Editing a nanobody against an RsmF domain-containing protein

The target is the RsmF rRNA methyltransferase first C-terminal domain-containing protein from Lactobacillaceae.

Target sequence: EQLELWQAFSQELVGTDLFASADLKLVGDYLYYSPKTWPRLANLRYLRPGLLLGVFKKKRFEPSYTLALALKPSQVKRVLAVSESEWENYVKGNVLTTVSSQKNGWYLLTCQQKGFAFGKKVNQQIKNFFPKALRFY

Starting nanobody, numbered sequentially rather than by an antibody scheme: EVQLQASGGGLVQAGGSLRLSCAASRSISSLLIMGWYRQAPGKQRELVASITILGLIFYPDSVKGRFAISRDNAENTVYLQMNSLKPEDTAVYYCNTLDIAERVFWGQGTQVTVSS

A model of the two together, with the target as the first chain:
């Protein structure tokens, strides 16, 4: 079930019910968070349908770029800090190489202690999910 | 849903300065990234500055140290201060944004011409 995919992702990333299930909305394959009372997130002004959390692909959940910018790094269990040069490579669409021994899976990437994107760690690589429309050339 | 109006372009001599403005039709506090791009005839559009809602700023090497991007939430406007302009900076400059629903919107361009 799609809810189970979201719950698995959310549990690994933040470990708590930061996004209550009663406040979730599914529009097509897109999952949104639309509560009556917003928790403290980055200074975002939320509009309908709400904060895009991500999209369900064939048996997986892909977190959105908007979620990466909405979370404070202090709310996130799985964070990988990258250098400024690594940040620049990532926003250009490149795969990053990491020596981190942390578990595989989704991470909030930070630069200068600020979240800027999600990346998926697979062994020594961080797969690139930066939005193509925003990539540098 | 978001309309962007870029302005402030013009003709300037090399070494001069210009300040571009990108006014948004709604609060920029709902916009995750604001960016400035430029495109010269026969070339691909390239990023010249971006700023995220968290204040992370990027400049490519070609403009680093000369251009500065800033946000003014009260005016719903993002600025690009361009100093030490070179003829190579001649281009149509565009602003864009990514909103919280991951939708990208582009403004109309403003012409910047730097004479030698």

Every structure and outcome here comes from computational prediction, and none from an assay.

The first trial makes the nanobody edits Gly55Phe in CDR2 and Ile100Tyr in CDR3, and predicted affinity falls. Originally, Gly55 grazes the target's Lys114, and Ile100 has a backbone hydrogen bond with its Thr66. The variant cannot be placed reliably on the target, so crowding by either new ring is only a guess. The starting nanobody remains the best design so far.

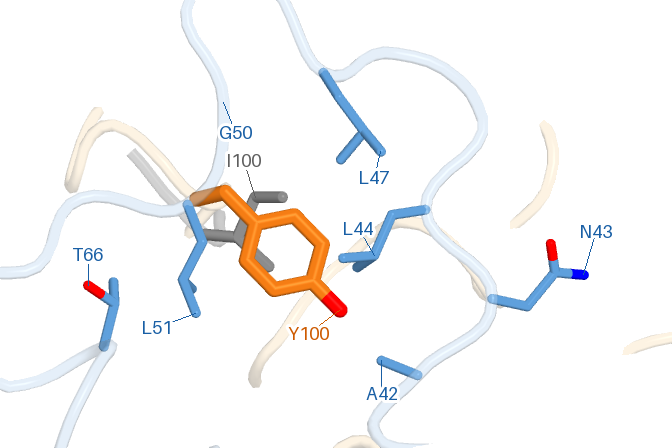
Ile100Tyr is shown with the old side chain gray, the new one orange, and target residues including Leu44, Leu47 and Thr66 blue. In every panel, a dashed line is a polar contact in that particular model; some don't hold up in repeat predictions, and the text doesn't count them.

Leu32Gly in CDR1 and Leu98Tyr in CDR3 are predicted to impair binding and are dropped. Leu32 rests against target Thr66 and Leu69, and Leu98 against target Tyr65 and Leu134. Glycine removes a hydrophobic side chain while tyrosine adds bulk and a hydroxyl. Either could spoil the fit, but the variant's position is too uncertain to tell.

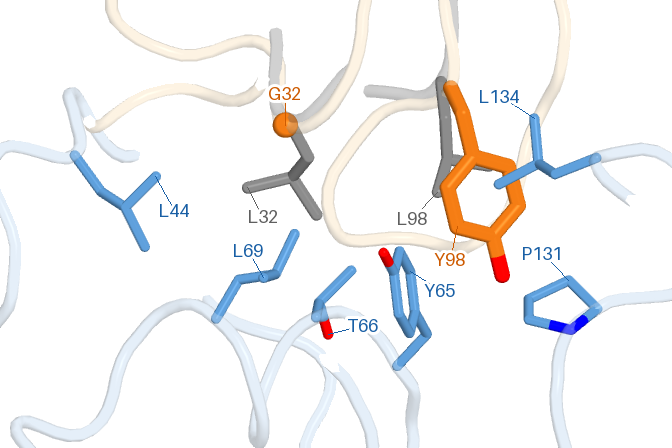
Leu32Gly and Leu98Tyr are overlaid on the earlier pose, near target Tyr65, Thr66, Leu69 and Leu134.

With Ile53Leu and Phe58Asp in CDR2, the modelled interaction gets weaker, and neither edit is kept. Ile53 touches target Leu44, while Phe58 lies against target Trp87, Glu88 and Phe136. No dependable complex emerges, but a short, negative aspartate plausibly suits neither the aromatic rings nor the glutamate.

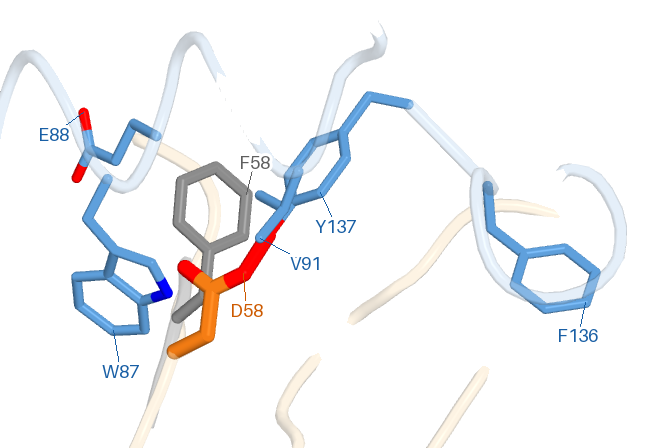
Phe58Asp appears with target Trp87, Glu88 and Phe136.

A variant carrying Leu56Arg and Phe58Lys, also in CDR2, is predicted to bind more weakly and is set aside. Leu56 normally nestles against the target's Trp87 and Phe116, sharing the tryptophan with Phe58. Both hydrophobic side chains become charged, and without a reliable placement their effects cannot be separated.

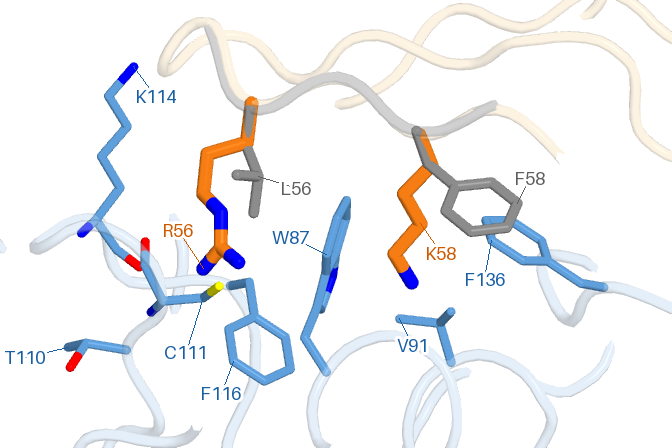
Leu56Arg and Phe58Lys are laid onto the earlier pose beside target Trp87, Phe116 and Phe136.

Next come Ser29Lys and Ser30Arg in CDR1, and predicted binding is weaker. Neither serine holds a consistent contact and the variant's position is unresolved, so the contacts do not explain the loss. Both serines stay.

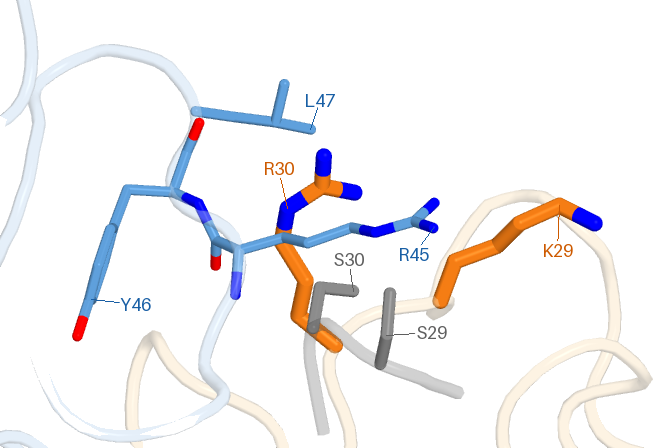
Ser29Lys and Ser30Arg are drawn with target Arg45, Tyr46 and Leu47.

Arg26Pro in CDR1 and Ile57Gly in CDR2 leave predicted affinity about the same. Position 26 has no lasting contact either way, and position 57 loses a faint touch on target Trp87. The nanobody shifts: its Ile28 reaches target Trp38 and its Ile100 target Gly50, but its Ile33 and Glu102 stop leaning on target Tyr65, and its Asp61 nears the target's similarly charged Glu88. Gains and losses may cancel, and the edits are not retained.

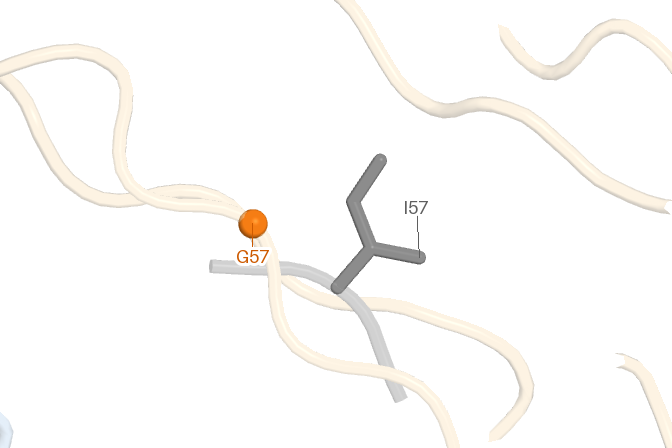
Ile57Gly is shown with no target residue near enough to draw.

Pairing Arg26Val with Ser27Phe in CDR1 makes little difference to predicted binding. Neither position engages the target steadily before or after, which may explain the tolerance. The nanobody's Glu102 gains a hydrogen bond to target Thr66, but the starting design stands.

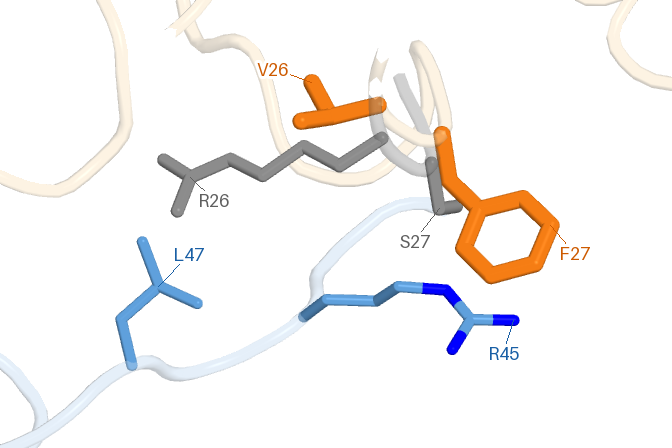
Arg26Val and Ser27Phe appear with target Arg45 and Leu47.

With Ser30Gly and Leu56Gln, predicted affinity falls, and both are discarded. The variant has no well-defined position. Of the replaced residues only Leu56 makes steady contacts, so the likelier cause is a polar amide where leucine meets target Trp87 and Phe116.

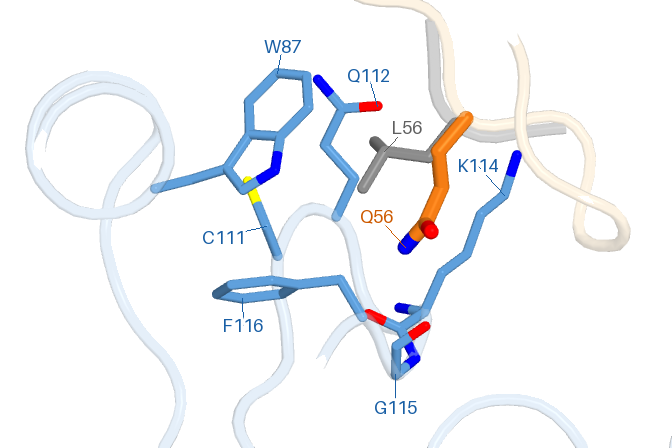
Leu56Gln is overlaid on the earlier pose near target Trp87, Lys114 and Phe116.

Arg26Val with Ser30Tyr leaves the modelled interaction essentially unchanged and is not adopted. Val26 finds no steady partner, and Tyr30 only skims target Leu44, Arg45 and Tyr46, probably burying little more surface than serine. The hydrogen bond from nanobody Glu102 to target Thr66 appears again.

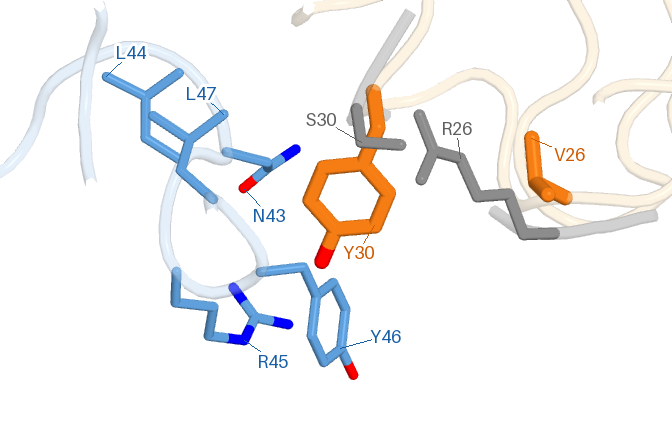
Arg26Val and Ser30Tyr are shown with target Leu44, Arg45, Tyr46 and Leu47.

Ser30Thr and Leu56Arg together are predicted to impair binding, so neither is kept. Again the complex is uncertain. Threonine is a mild change at a position without steady contacts, whereas arginine brings charge to target Trp87 and Phe116. Every polar replacement of Leu56 has accompanied a loss, suggesting that this site needs a hydrophobic side chain.

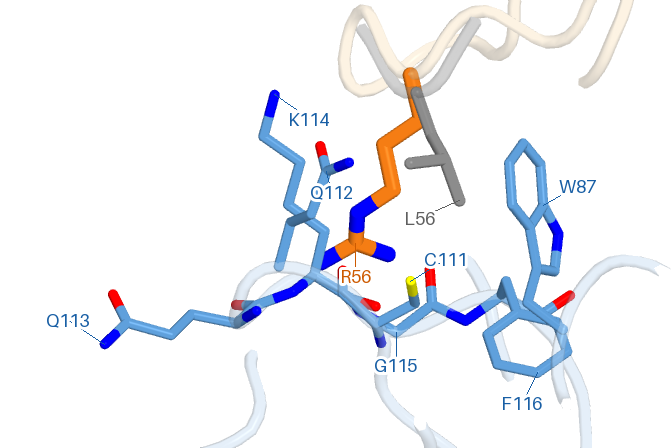
Leu56Arg is laid onto the earlier pose beside target Trp87, Lys114 and Phe116.

After Arg26His and Ile33Pro in CDR1, predicted binding is weaker, and the edits are dropped. Position 26 has tolerated other residues, while Ile33 sits against target Tyr65. Proline restricts the backbone and lacks an amide hydrogen, so it may distort this segment, though no trustworthy placement confirms that.

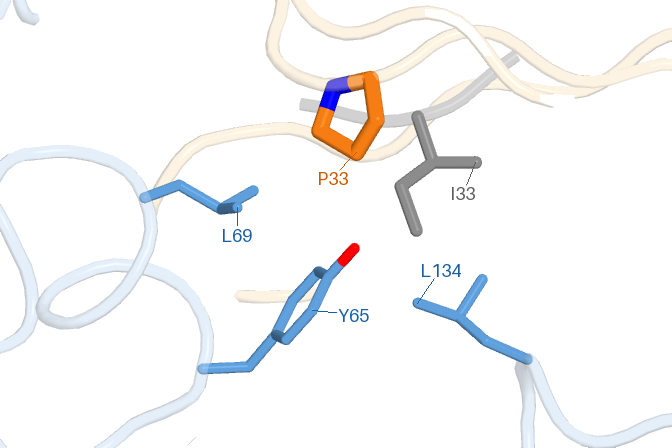
Ile33Pro is drawn with target Tyr65, Leu69 and Leu134.

The nanobody with Ser27Glu and Ile57Tyr is predicted to bind more weakly and is set aside. Ser27 has no regular partner, Ile57 merely brushes target Trp87, and the new contacts cannot be established. The result goes unexplained.

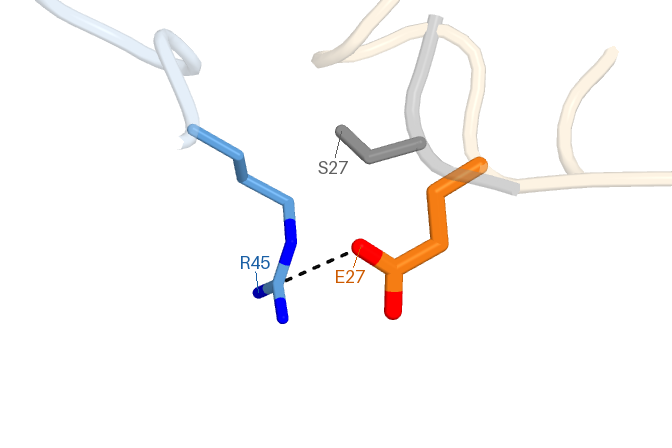
Ser27Glu appears beside target Arg45.

With Leu56Phe and Ile100Glu, predicted affinity holds roughly level. Phe56 keeps leucine's contacts with target Trp87 and Phe116 and adds Lys114, consistent with a hydrophobic preference there. Glu100 retains only a light touch on target Thr66 in place of the backbone hydrogen bond, while nanobody Glu102 gains a bond to that threonine. The edits may offset each other, and neither is carried forward.

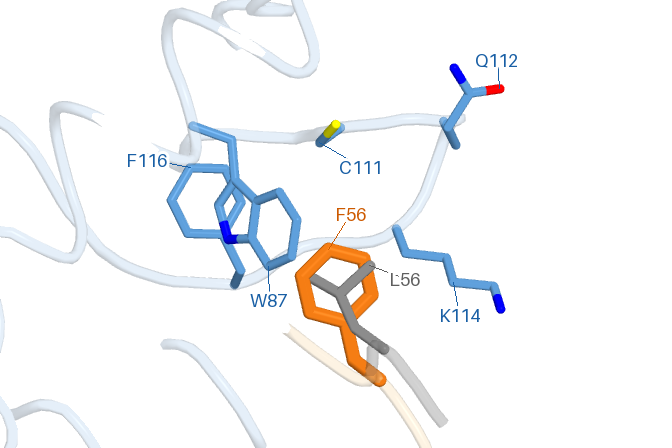
Leu56Phe is shown among target Trp87, Lys114 and Phe116.

The next trial combines Ser27Asp and Ile33Phe, and predicted affinity rises. Unlike serine, Asp27 lies against target Arg45 and forms a salt bridge with it. Position 33 trades target Tyr65 for Leu134, a suitable nonpolar partner for a ring. Elsewhere, nanobody Ser29 hydrogen-bonds to Arg45, Thr52 meets target Leu69, and Ile53 meets target Ala42, while Glu102 stops resting on target Tyr65. Either edit could be responsible, and the earlier loss with Ser27Glu cautions against crediting negative charge alone. This becomes the best design so far.

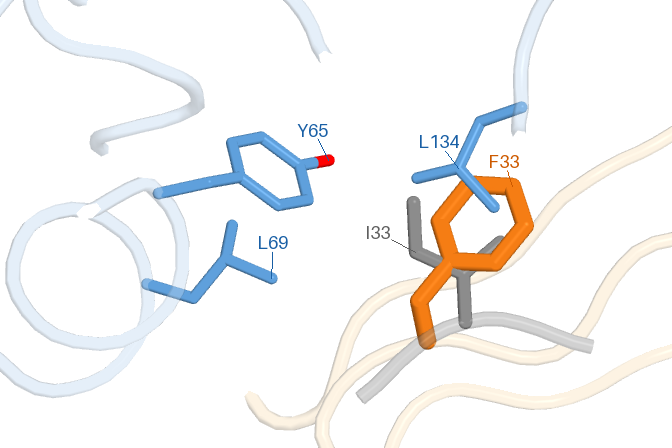
Ile33Phe appears with target Tyr65, Leu69 and Leu134.

Added to that design, Phe58Arg and Ile100Met are predicted to improve binding, and both are kept. Phe58 by now touches target Trp87, Glu88 and Val91. Arg58 keeps the tryptophan, reaches target Cys111 and forms a salt bridge with target Glu84. Positive charge is evidently acceptable here, which points to Leu56Arg as the likelier problem in its earlier pairing with Phe58Lys.

Before this trial, Ile100 already sits among target Trp38, Leu44, Leu47, Gly50 and Leu51, bonded backbone to backbone with target Leu52. Flexible, nonpolar methionine preserves this arrangement, exchanging Leu44 for Tyr46. Nanobody Leu54 gains a backbone hydrogen bond with target Lys114, and Asp99 meets target Leu47. Meanwhile Ser29 loses its bond to target Arg45, and Phe33 and framework Tyr37 lose their contacts with target Leu134. The gain cannot be assigned to one edit.

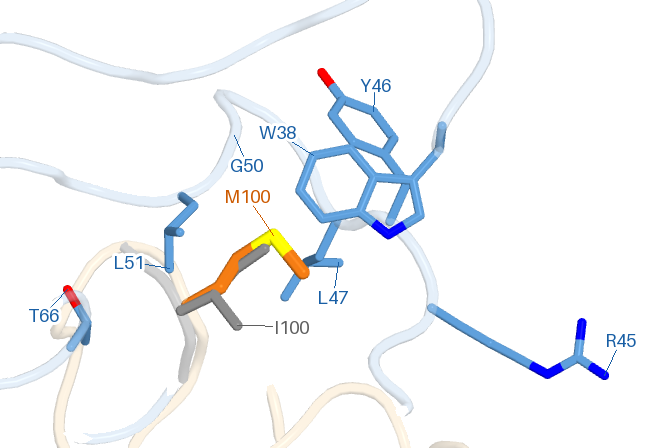
Ile100Met is drawn with target Trp38, Tyr46, Leu47, Gly50 and Leu51.

Ile57His and Arg58Val leave predicted binding much as it is and are not adopted. His57 turns a glancing contact with target Gln112 into a backbone hydrogen bond. Val58 retains only target Trp87, giving up the salt bridge, and nanobody Leu56 leaves target Phe116. Either the bridge is dispensable or the new bond helps compensate.

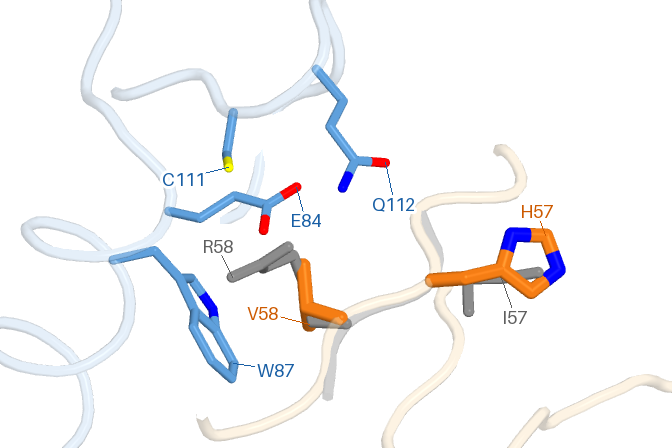
Ile57His and Arg58Val appear with target Glu84, Trp87, Cys111 and Gln112.

With Gly55Lys and Tyr59Trp in CDR2, the modelled interaction gets weaker, and both are dropped. Lys55 makes a backbone hydrogen bond with target Lys114, which glycine only grazes, and Trp59 brushes target Trp87 where tyrosine has no steady contact. These additions do not explain the loss. Since both replacements of Gly55 accompany weaker predictions, the loop may need glycine's backbone freedom.

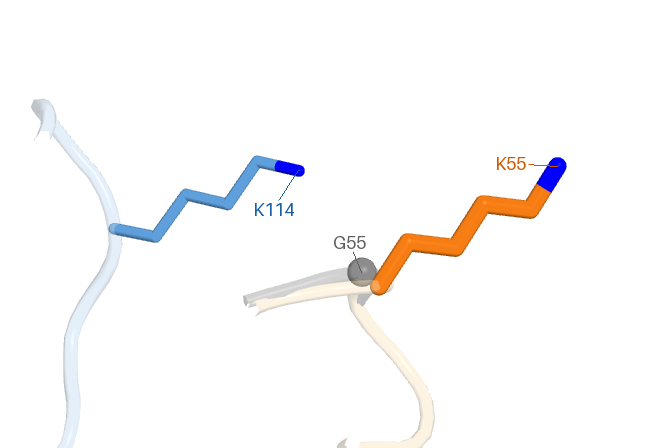
Gly55Lys is shown beside target Lys114.

Leu32Met in CDR1 and Glu102Gly in CDR3 make predicted binding stronger, and both are kept. Met32 touches the same target residues as leucine: Leu44, Thr66, Leu69 and Ala70. Glu102 lies against target Leu52 and Thr66 and hydrogen-bonds to the backbone of target Tyr65, whereas Gly102 only skims Leu52 and Thr66. The contacts offer no clear reason for the gain. Methionine may fit more snugly, or removing glutamate may spare the cost of partly burying a charge.

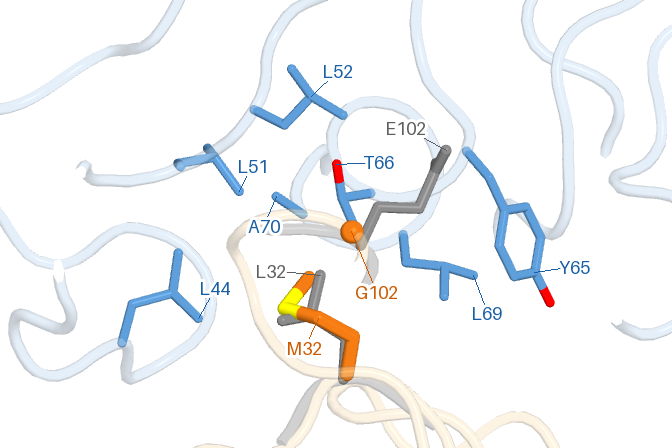
Leu32Met and Glu102Gly are drawn with target Leu44, Leu52, Tyr65, Thr66, Leu69 and Ala70.

The best design overall carries Ser27Asp, Leu32Met, Ile33Phe, Phe58Arg, Ile100Met and Glu102Gly. It is predicted to bind far more tightly than the starting nanobody, and its interface is modelled with confidence.

Final sequence: EVQLQASGGGLVQAGGSLRLSCAASRDISSLMFMGWYRQAPGKQRELVASITILGLIRYPDSVKGRFAISRDNAENTVYLQMNSLKPEDTAVYYCNTLDMAGRVFWGQGTQVTVSS

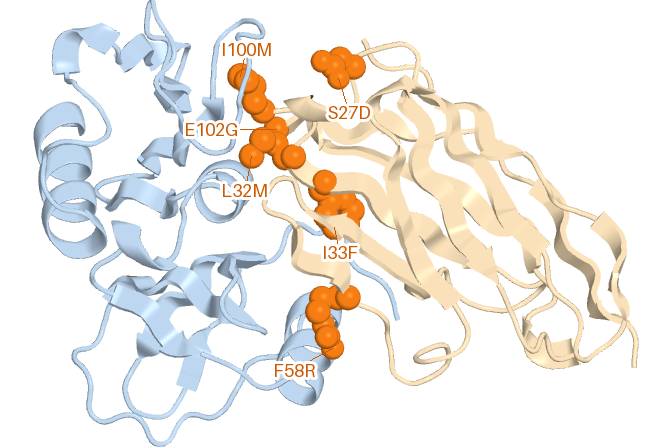
The whole final complex shows the target in pale blue and the nanobody in pale orange, with side chains that differ from the start as orange spheres.

Against this target, the predictions favor a largely hydrophobic interface. In the final model, nanobody Met100 sits in the patch around target Trp38, Leu47 and Leu51 while bonding to the Leu52 backbone. Nanobody Met32, Phe33 and Leu98 together cover target Tyr65, Thr66 and Leu69. Position 56 favors a nonpolar residue, leucine or phenylalanine, beside target Phe116. Position 58 favors a side chain that rests on target Trp87, with arginine also pairing with target Glu84. The framework takes part too, with Leu47 on target Trp87 and Phe136 and Lys64 bridging to Glu84. Aspartate at 27 and glycine at 102 accompany gains, though neither holds a firm contact in the final model.

The predictions disfavor polar or charged residues at nanobody position 56, aspartate at 58, glycine at 32, proline at 33, tyrosine at 98 or 100, and large replacements for Gly55. All these edits come in pairs, so each warning is an inference, with the one at position 56 the best supported.